Nanobody edits against a DUF4258 domain-containing protein

The target was a DUF4258 domain-containing protein from Actinomycetes.

Target sequence: MAQFLFVRRIRFTQSARKHRIGTARVLAVIRGQPPRIVPPPGPGLDEQWHWLGVDDRGLELEVIAVLTEKYLLVIHAMPTAFRRNEP

Starting nanobody, numbered sequentially along the chain: QVQLVESVGGLVQPGDSLRLSCAASGPNFRAYTMAWFRQVPGKEREFVSHIDVFGETNYADSVEGRFTISRDSAKRTVYLQMNTLAPEDTAAYYCAAALLFVPDPGEPDEYASWGQGTLVTVSS

This is the structural model for those sequences.
């Protein structure tokens, strides 16, 4: 019950919905460990909060969000198994 | 793994004001919800106030209107401004922290990190 109050504070960009990772799975990751906070990528942009952690199904996700004044805006949520392999 | 250290409390008169601070060490201060609790010997720890990661505040009824919680991320510090102090405010005051959000801000078990406490005495 109490977790539902914070869910109203989580929003997803359209791109963050690409892999169909729902709020409950994201919540499990972001509650499970502190983020790595990355400085703003440019002027006028917000710092990005990065999580790499296991969701409630036991699968590892990468979650990236921006903290706004009123909500946590998830801009990326993807299973790490879907990452591009880089040379 | 955030470590919390409260400022020195004090002995004050009824009607006085006092400001407590709690310095946090460790990474990612902005990712923590911060709270103040207090405890009178022989009684359970009592919620005083909290401030979440969005800057929203919540207060126990007994202190609302008299106490103000705030935070300064640059200094990695949370404050409790206590005005119009009364003898019933006498307690050990504890700073507490929880990662990101707290479903029940009044529940001490929701907070993983605690300061050592600082005594505030309000005497006549």
């Amino acid at each position: 019950m109490a977790q539902f109050l914070f869910v109203r504070r989580i929003r997803f960009t359209q791109s963050a919905r690409k892999h169909r990772i729902g709020t409950a799975r994201v919540l499990a990751v972001i509650r499970g460990q502190p983020p790595r906070i990355v400085p703003p990528p440019g002027p006028g942009l917000d710092e990005q909060w990065h999580w790499l952690g296991v969701d409630d199904r036991g699968l590892e996700l990468e979650v990236i969000a921006v903290l706004t004044e009123k909500y946590l805006l998830v801009i990326h949520a993807m299973p790490t198994a879907f990452r591009r392999n880089e040379p | 793994q955030v470590q919390l250290v409260e400022s020195v409390g004090g002995l004050v008169q009824p009607g006085d004001s006092l400001r407590l601070s709690c310095a946090a060490s460790g990474p990612n201060f902005r990712a923590y919800t911060m709270a103040w609790f207090r405890q009178v010997p022989g009684k359970e720890r009592e919620f005083v106030s909290h401030i979440d990661v969005f800057g929203e505040t919540n207060y126990a009824d007994s202190v609302e209107g008299r106490f103000t919680i705030s935070r300064d991320s640059a200094k990695r510090t949370v404050y409790l401004q206590m005005n119009t102090l009364a003898p019933e405010d006498t307690a050990a005051y504890y700073c507490a922290a929880a990662l990101l959000f707290v479903p029940d801000p009044g529940e001490p078990d929701e907070y993983a990190s605690w300061g050592q406490g600082t005594l505030v005495t309000v005497s006549s």

All structures here were computed, and every statement about binding is a prediction from a modelled interface, not a measurement.

The first variant changed Glu56 to Thr in the nanobody's CDR2 and was predicted to leave binding about the same. The glutamate had formed a salt bridge with the target's Arg9, and the threonine made a hydrogen bond to that arginine instead. Elsewhere, the nanobody's Pro103 lost its packing on the target's Ala2. A neutral polar partner apparently served Arg9 about as well as a charged one. The starting design remained the incumbent.

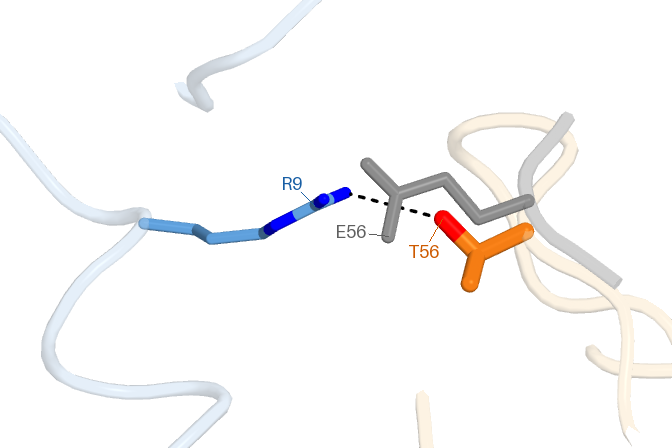
Glu56 to Thr beside the target's Arg9, with the old side chain in gray, the new one in orange and target residues in blue. Throughout, dashed lines are the polar contacts of just the one model drawn; a bond that most other predictions lack is treated as absent in the text.

Phe101 to Ile, in CDR3, also made no real difference to predicted binding. The phenylalanine had rested against the target's Phe6 and Leu27, both helical residues. Isoleucine kept Phe6, exchanged Leu27 for Ile10, and hydrogen-bonded through its backbone to the target's Arg31. The nanobody's Glu110 gained a salt bridge with that arginine, while Pro103 again left Ala2. The gains and losses seem to have cancelled, and the edit was not kept.

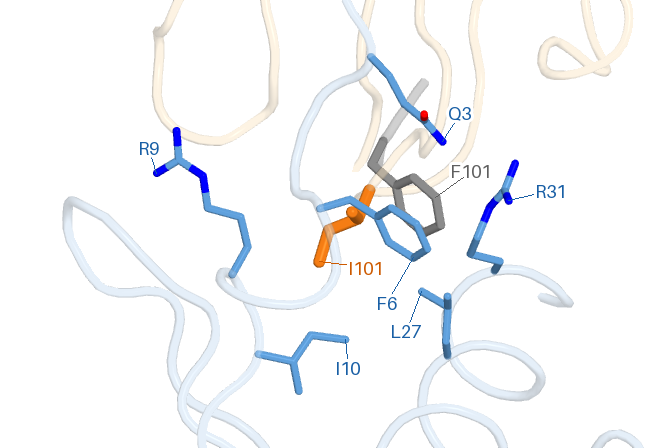
Phe101 to Ile, with the target's Phe6, Ile10, Leu27 and Arg31 among the residues shown.

Changing Phe54 to Arg in CDR2 was predicted to impair binding severely. The ring had packed against the target's Arg9, Leu67, Lys70 and Tyr71. The variant could not be placed on the target with confidence, so there were no new contacts to read. Putting a positive charge beside an arginine and a lysine, while removing an aromatic surface, was a plausible cause. Phe54 stayed.

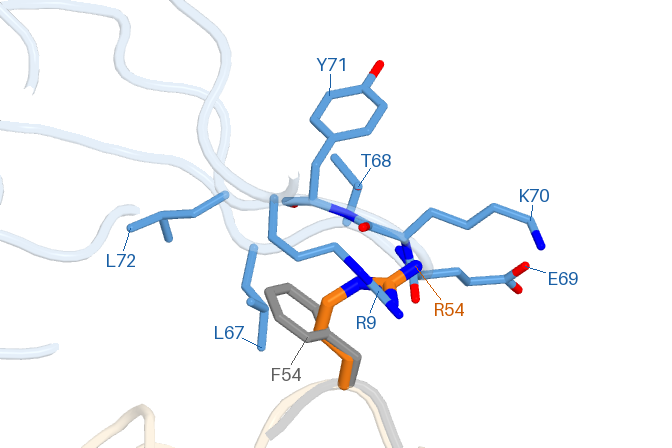
Phe54 to Arg, with the variant laid onto the earlier design's pose near the target's Arg9, Leu67, Lys70 and Tyr71.

With Arg30 to Lys, in CDR1, binding was predicted to improve. The arginine had made a salt bridge with the target's Glu47. Lysine preserved it and also packed against Glu47 and Trp49, although Pro103 lost its contact with Ala2. The slimmer side chain probably laid its methylene groups against the tryptophan more easily while still delivering a charge to the glutamate. This variant became the incumbent.

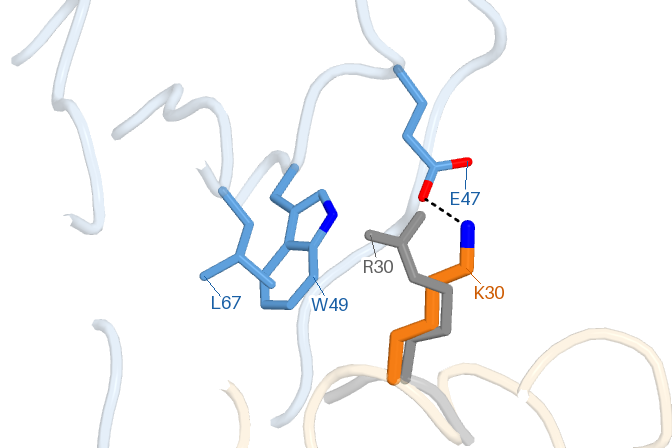
Arg30 to Lys among the target's Glu47, Trp49 and Leu67.

At the same position, Lys30 to Asn was predicted to impair binding. The salt bridge and the packing on the target's Glu47 and Trp49 disappeared, and the asparagine only grazed Leu67. The whole nanobody shifted: its Asn28 and Ala31 lost their contacts with the target's Pro35, its Val53 picked up Leu67, and its Leu99 moved from Gln33 to Pro35 and Trp49. A long, positive side chain at position 30 appeared to help fix the pose, so the lysine was retained.

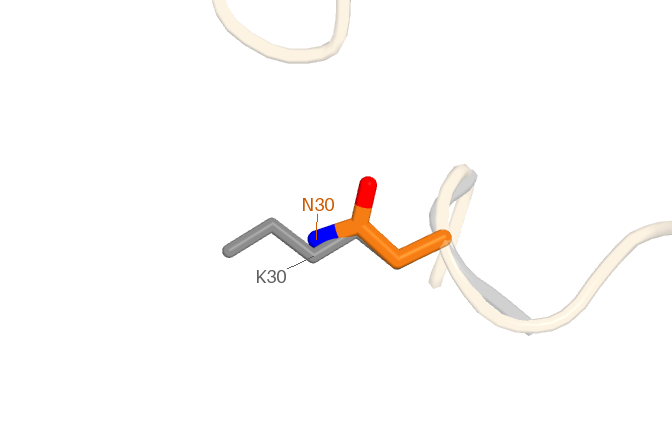
Lys30 to Asn, with the old binder laid onto the new pose and no target residue close enough to be drawn.

The CDR3 edit Val102 to Ile was likewise predicted to impair binding. Both side chains did little more than brush the target's Ala2, so the local contacts did not explain the result. The losses came elsewhere, as the nanobody's Phe101 came away from the target's Leu27 and Arg31, and its Phe54 from Phe6. The extra bulk may have disturbed how the loop sat. The incumbent was unchanged.

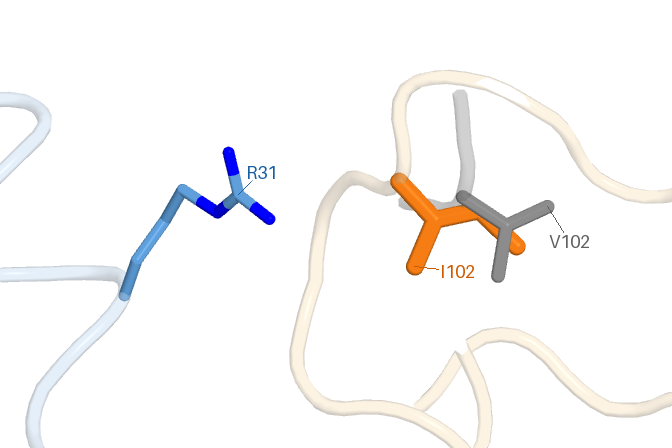
Val102 to Ile, shown with the target's Arg31.

The same substitution in CDR2, Val53 to Ile, was predicted to improve binding. Valine had only just reached the target's Phe6 and Leu67, whereas isoleucine packed against both. Here the added carbon seems to have filled a small hydrophobic gap while preserving the branched shape of the side chain. Ile53 joined Lys30 in the new incumbent.

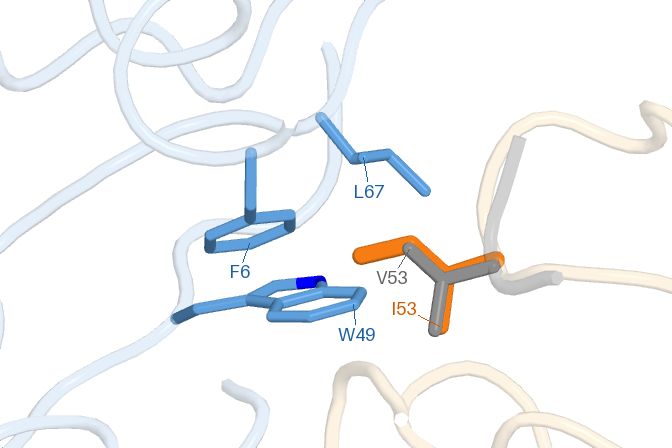
Val53 to Ile near the target's Phe6, Trp49 and Leu67.

Tyr32 to Pro, in CDR1, was predicted to impair binding greatly. The tyrosine had made only a glancing contact with the target's Pro34, yet the variant gave no reliable pose. So small a contact could hardly account for the loss. Proline restricts the backbone and lacks an amide hydrogen, and it may have distorted the loop carrying Lys30 and Ala31, or removed support that the tyrosine gave within the nanobody. The edit was dropped.

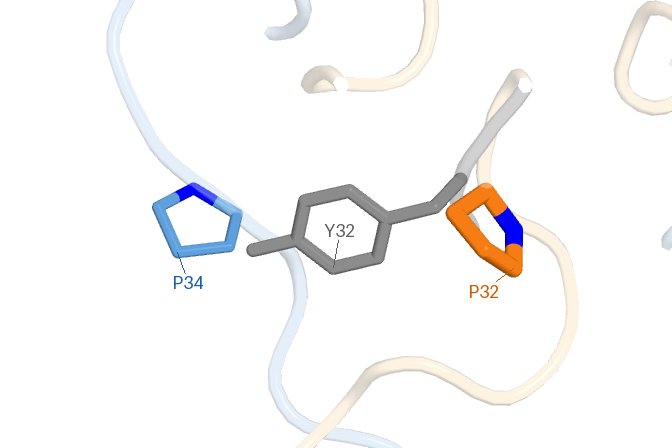
Tyr32 to Pro next to the target's Pro34.

For Leu100 to Pro, in CDR3, the prediction was improved binding. Proline kept the leucine's packing on the target's Ile30, and the backbones of both Pro100 and its neighbour Leu99 now hydrogen-bonded to the target's Arg31. The nanobody's Lys30 also gained packing on Ile37, and its Ile53 on Trp49. Against that, Ile53 and Phe54 lost the target's Phe6, and Phe101 stopped packing on Arg31. The proline probably held the loop in a shape that offered its backbone to the arginine. The incumbent now carried Lys30, Ile53 and Pro100.

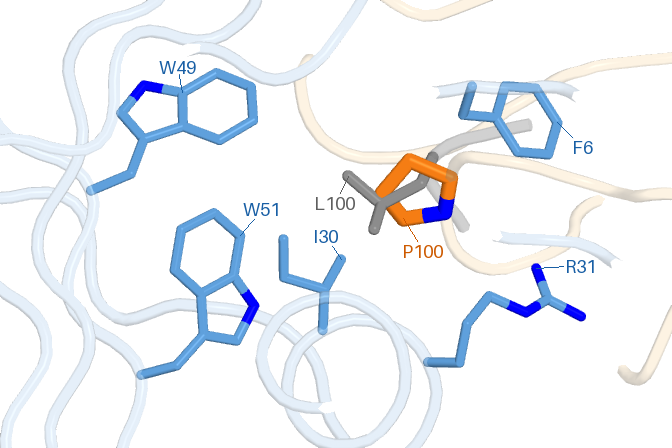
Leu100 to Pro, with the target's Phe6, Ile30, Arg31, Trp49 and Trp51.

A large impairment of binding was predicted for Phe54 to Leu. The leucine touched the same target residues as the ring had, namely Arg9, Leu67, Lys70 and Tyr71. The nanobody even added a salt bridge from Asp52 to Arg9 and packing from Glu56 on that arginine. The contacts alone therefore did not explain the drop. A flat aromatic face may suit the neighbouring cations and tyrosine in a way that an aliphatic group cannot. The incumbent kept its phenylalanine.

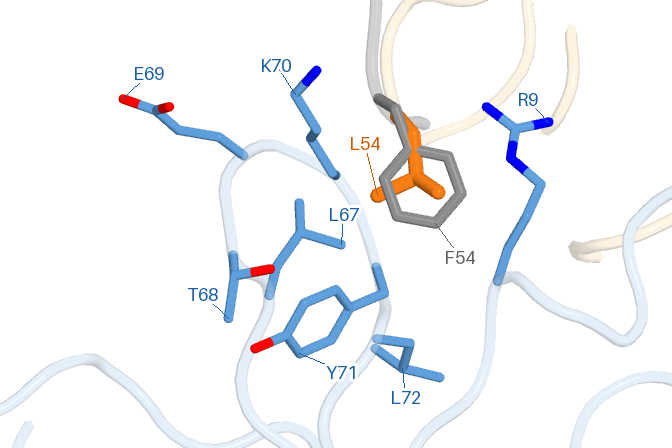
Phe54 to Leu, surrounded by the target's Arg9 and the stretch from Leu67 to Leu72.

Pro103 to Met, in CDR3, was predicted to impair binding sharply. The proline had lightly touched the target's Ala2, Leu5, Phe6 and Arg31, and methionine packed more fully on Ala2 and Arg31. However, the nanobody's Leu99 and Pro100 both lost their backbone hydrogen bonds to Arg31, which instead gained packing and a backbone hydrogen bond from Phe101. The proline's value seemed to lie in shaping the loop more than in touching the target, and it was kept.

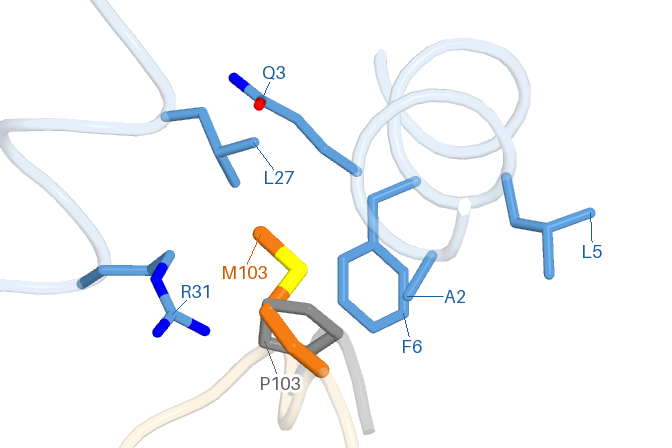
Pro103 to Met, with target residues including Ala2, Leu5, Phe6 and Arg31.

Phe54 to Ile was also predicted to impair binding heavily. Isoleucine still packed on the target's Arg9, Lys70 and Tyr71 but no longer on Leu67, and the nanobody's Phe101 gained a contact with Arg9. Taken with the leucine and arginine variants, this suggested that neither hydrophobicity nor length was enough at position 54 without the ring. The incumbent stood.

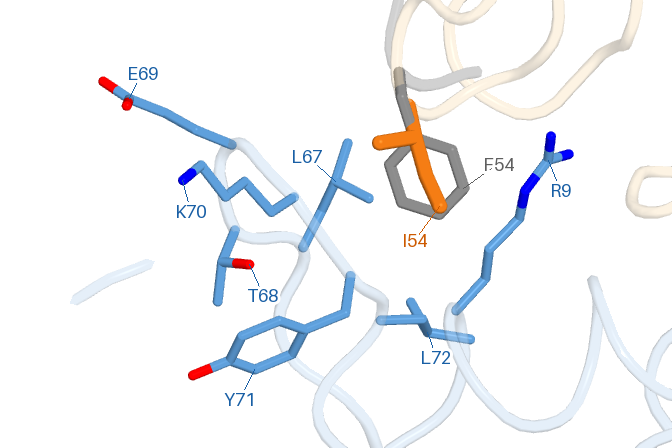
Phe54 to Ile, with target residues including Arg9, Leu67, Lys70 and Tyr71.

Replacing the CDR3 ring, Phe101 to Leu, was predicted to impair binding. By this stage the phenylalanine sat among the target's Phe6, Ile10, Leu27, Ile30 and Leu72, and leucine reached only Phe6 and Ile30. The nanobody's Leu99 lost its hydrogen bond and packing with Arg31, and Pro100 left Ile30. New packing from Ile53 on Leu72 and from Pro103 on Ala2 and Phe6 did not compensate. Leucine probably filled this hydrophobic pocket less well. Isoleucine had been tolerated, but in the starting design, where the ring was less extensively engaged. Phe101 remained.

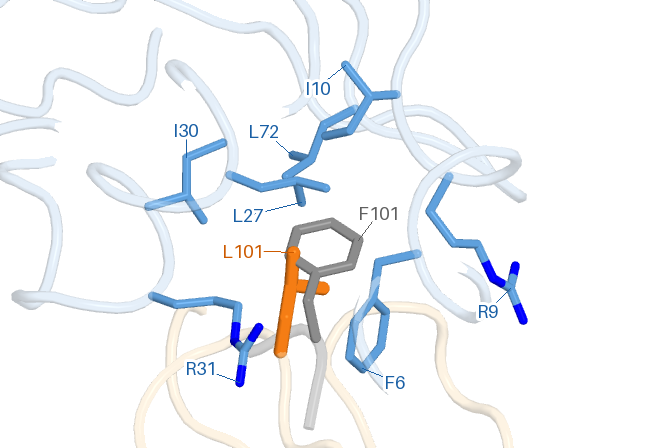
Phe101 to Leu amid target residues including Phe6, Ile10, Leu27, Ile30 and Leu72.

With Pro103 to Asp, binding was predicted to be strongly impaired. In place of the proline's light contacts, the aspartate formed a salt bridge with the target's Arg31. As with methionine, though, the backbone hydrogen bonds from Leu99 and Pro100 to that arginine were lost, and Pro100 also came off the target's Ile30. Engaging Arg31 from position 103 apparently cost a better arrangement of the loop. The edit was discarded.

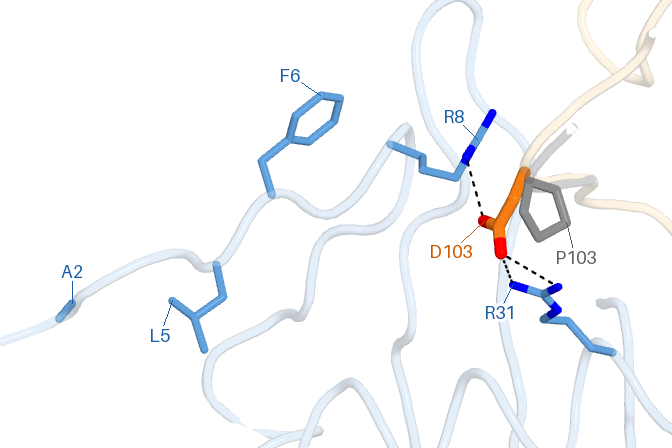
Pro103 to Asp, with the target's Ala2, Leu5, Phe6, Arg8 and Arg31.

Ala31 to Ser, in CDR1, left predicted binding essentially unchanged. Both small side chains packed on the target's Pro35 and Trp49. The hydroxyl seemed to fit but found no hydrogen-bonding partner on the target, and the incumbent kept the alanine.

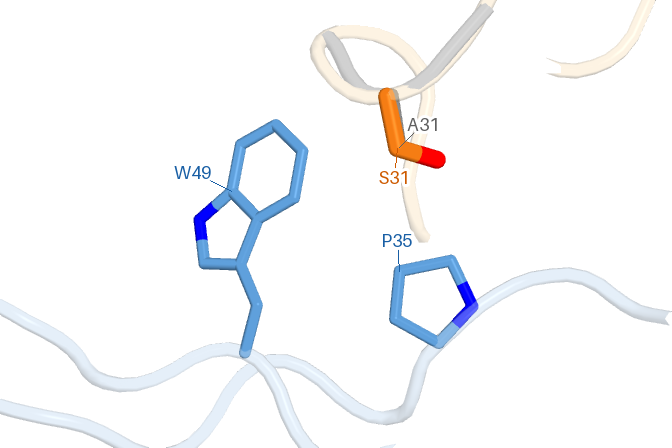
Ala31 to Ser against the target's Pro35 and Trp49.

Phe101 to His was predicted to impair binding by a wide margin. Histidine kept the target's Ile10 and Leu27 but lost Phe6, Ile30 and Leu72, and it gained packing and a backbone hydrogen bond with Arg31. The pose shifted, separating the nanobody's Lys30 from Trp49 and Ile53 from Leu67, breaking the Leu99 hydrogen bond to Arg31, and bringing Phe54 against Glu69. A polar ring probably suited this nonpolar pocket even less than the smaller aliphatic side chains had. The edit was not carried forward.

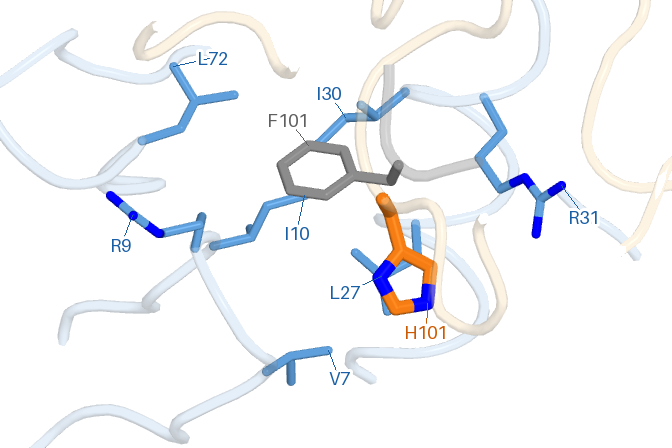
Phe101 to His, with target residues including Ile10, Leu27, Ile30, Arg31 and Leu72.

The best design overall combined Arg30 to Lys, Val53 to Ile and Leu100 to Pro. It was predicted to bind far better than the starting nanobody, and its interface was modelled with confidence.

Final sequence: QVQLVESVGGLVQPGDSLRLSCAASGPNFKAYTMAWFRQVPGKEREFVSHIDIFGETNYADSVEGRFTISRDSAKRTVYLQMNTLAPEDTAAYYCAAALPFVPDPGEPDEYASWGQGTLVTVSS

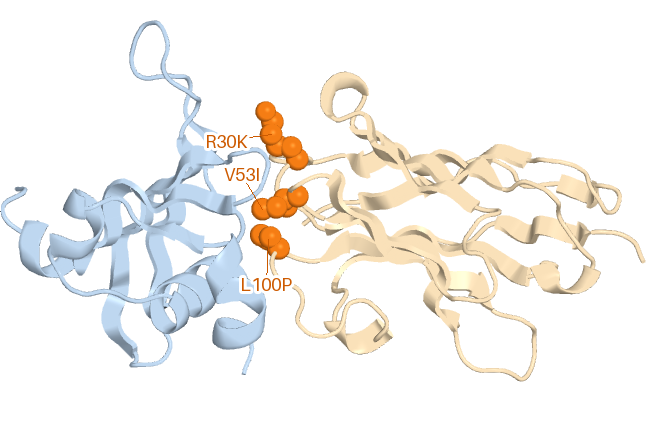
The whole final complex, with the target in pale blue, the nanobody in pale orange and the side chains that differ from the start as orange spheres.

Against this target, the predictions favored phenylalanine at two binder positions: 54, against the target's Arg9, Leu67, Lys70 and Tyr71, and 101, in the pocket formed by Phe6, Ile10, Leu27, Ile30 and Leu72. They also favored a long cation at 30, preferably lysine, to pair with the target's Glu47 and lie on Trp49, and isoleucine at 53 to cover Trp49 and Leu67. In CDR3, prolines at 100 and 103 were preferred, probably because they let the backbone at 99 and 100 engage the target's Arg31, which also paired with the binder's Glu110. The binder's Asn28, never edited, hydrogen-bonded to the backbone of the target's Pro35 and packed on Ile37. Position 31 accepted alanine or serine, and position 56 glutamate or threonine. The predictions argued against aliphatic or positive side chains at 54, leucine or a polar ring at 101, a short neutral residue at 30, proline at 32, extra bulk at 102, and giving up Pro103 for a more direct contact with the target.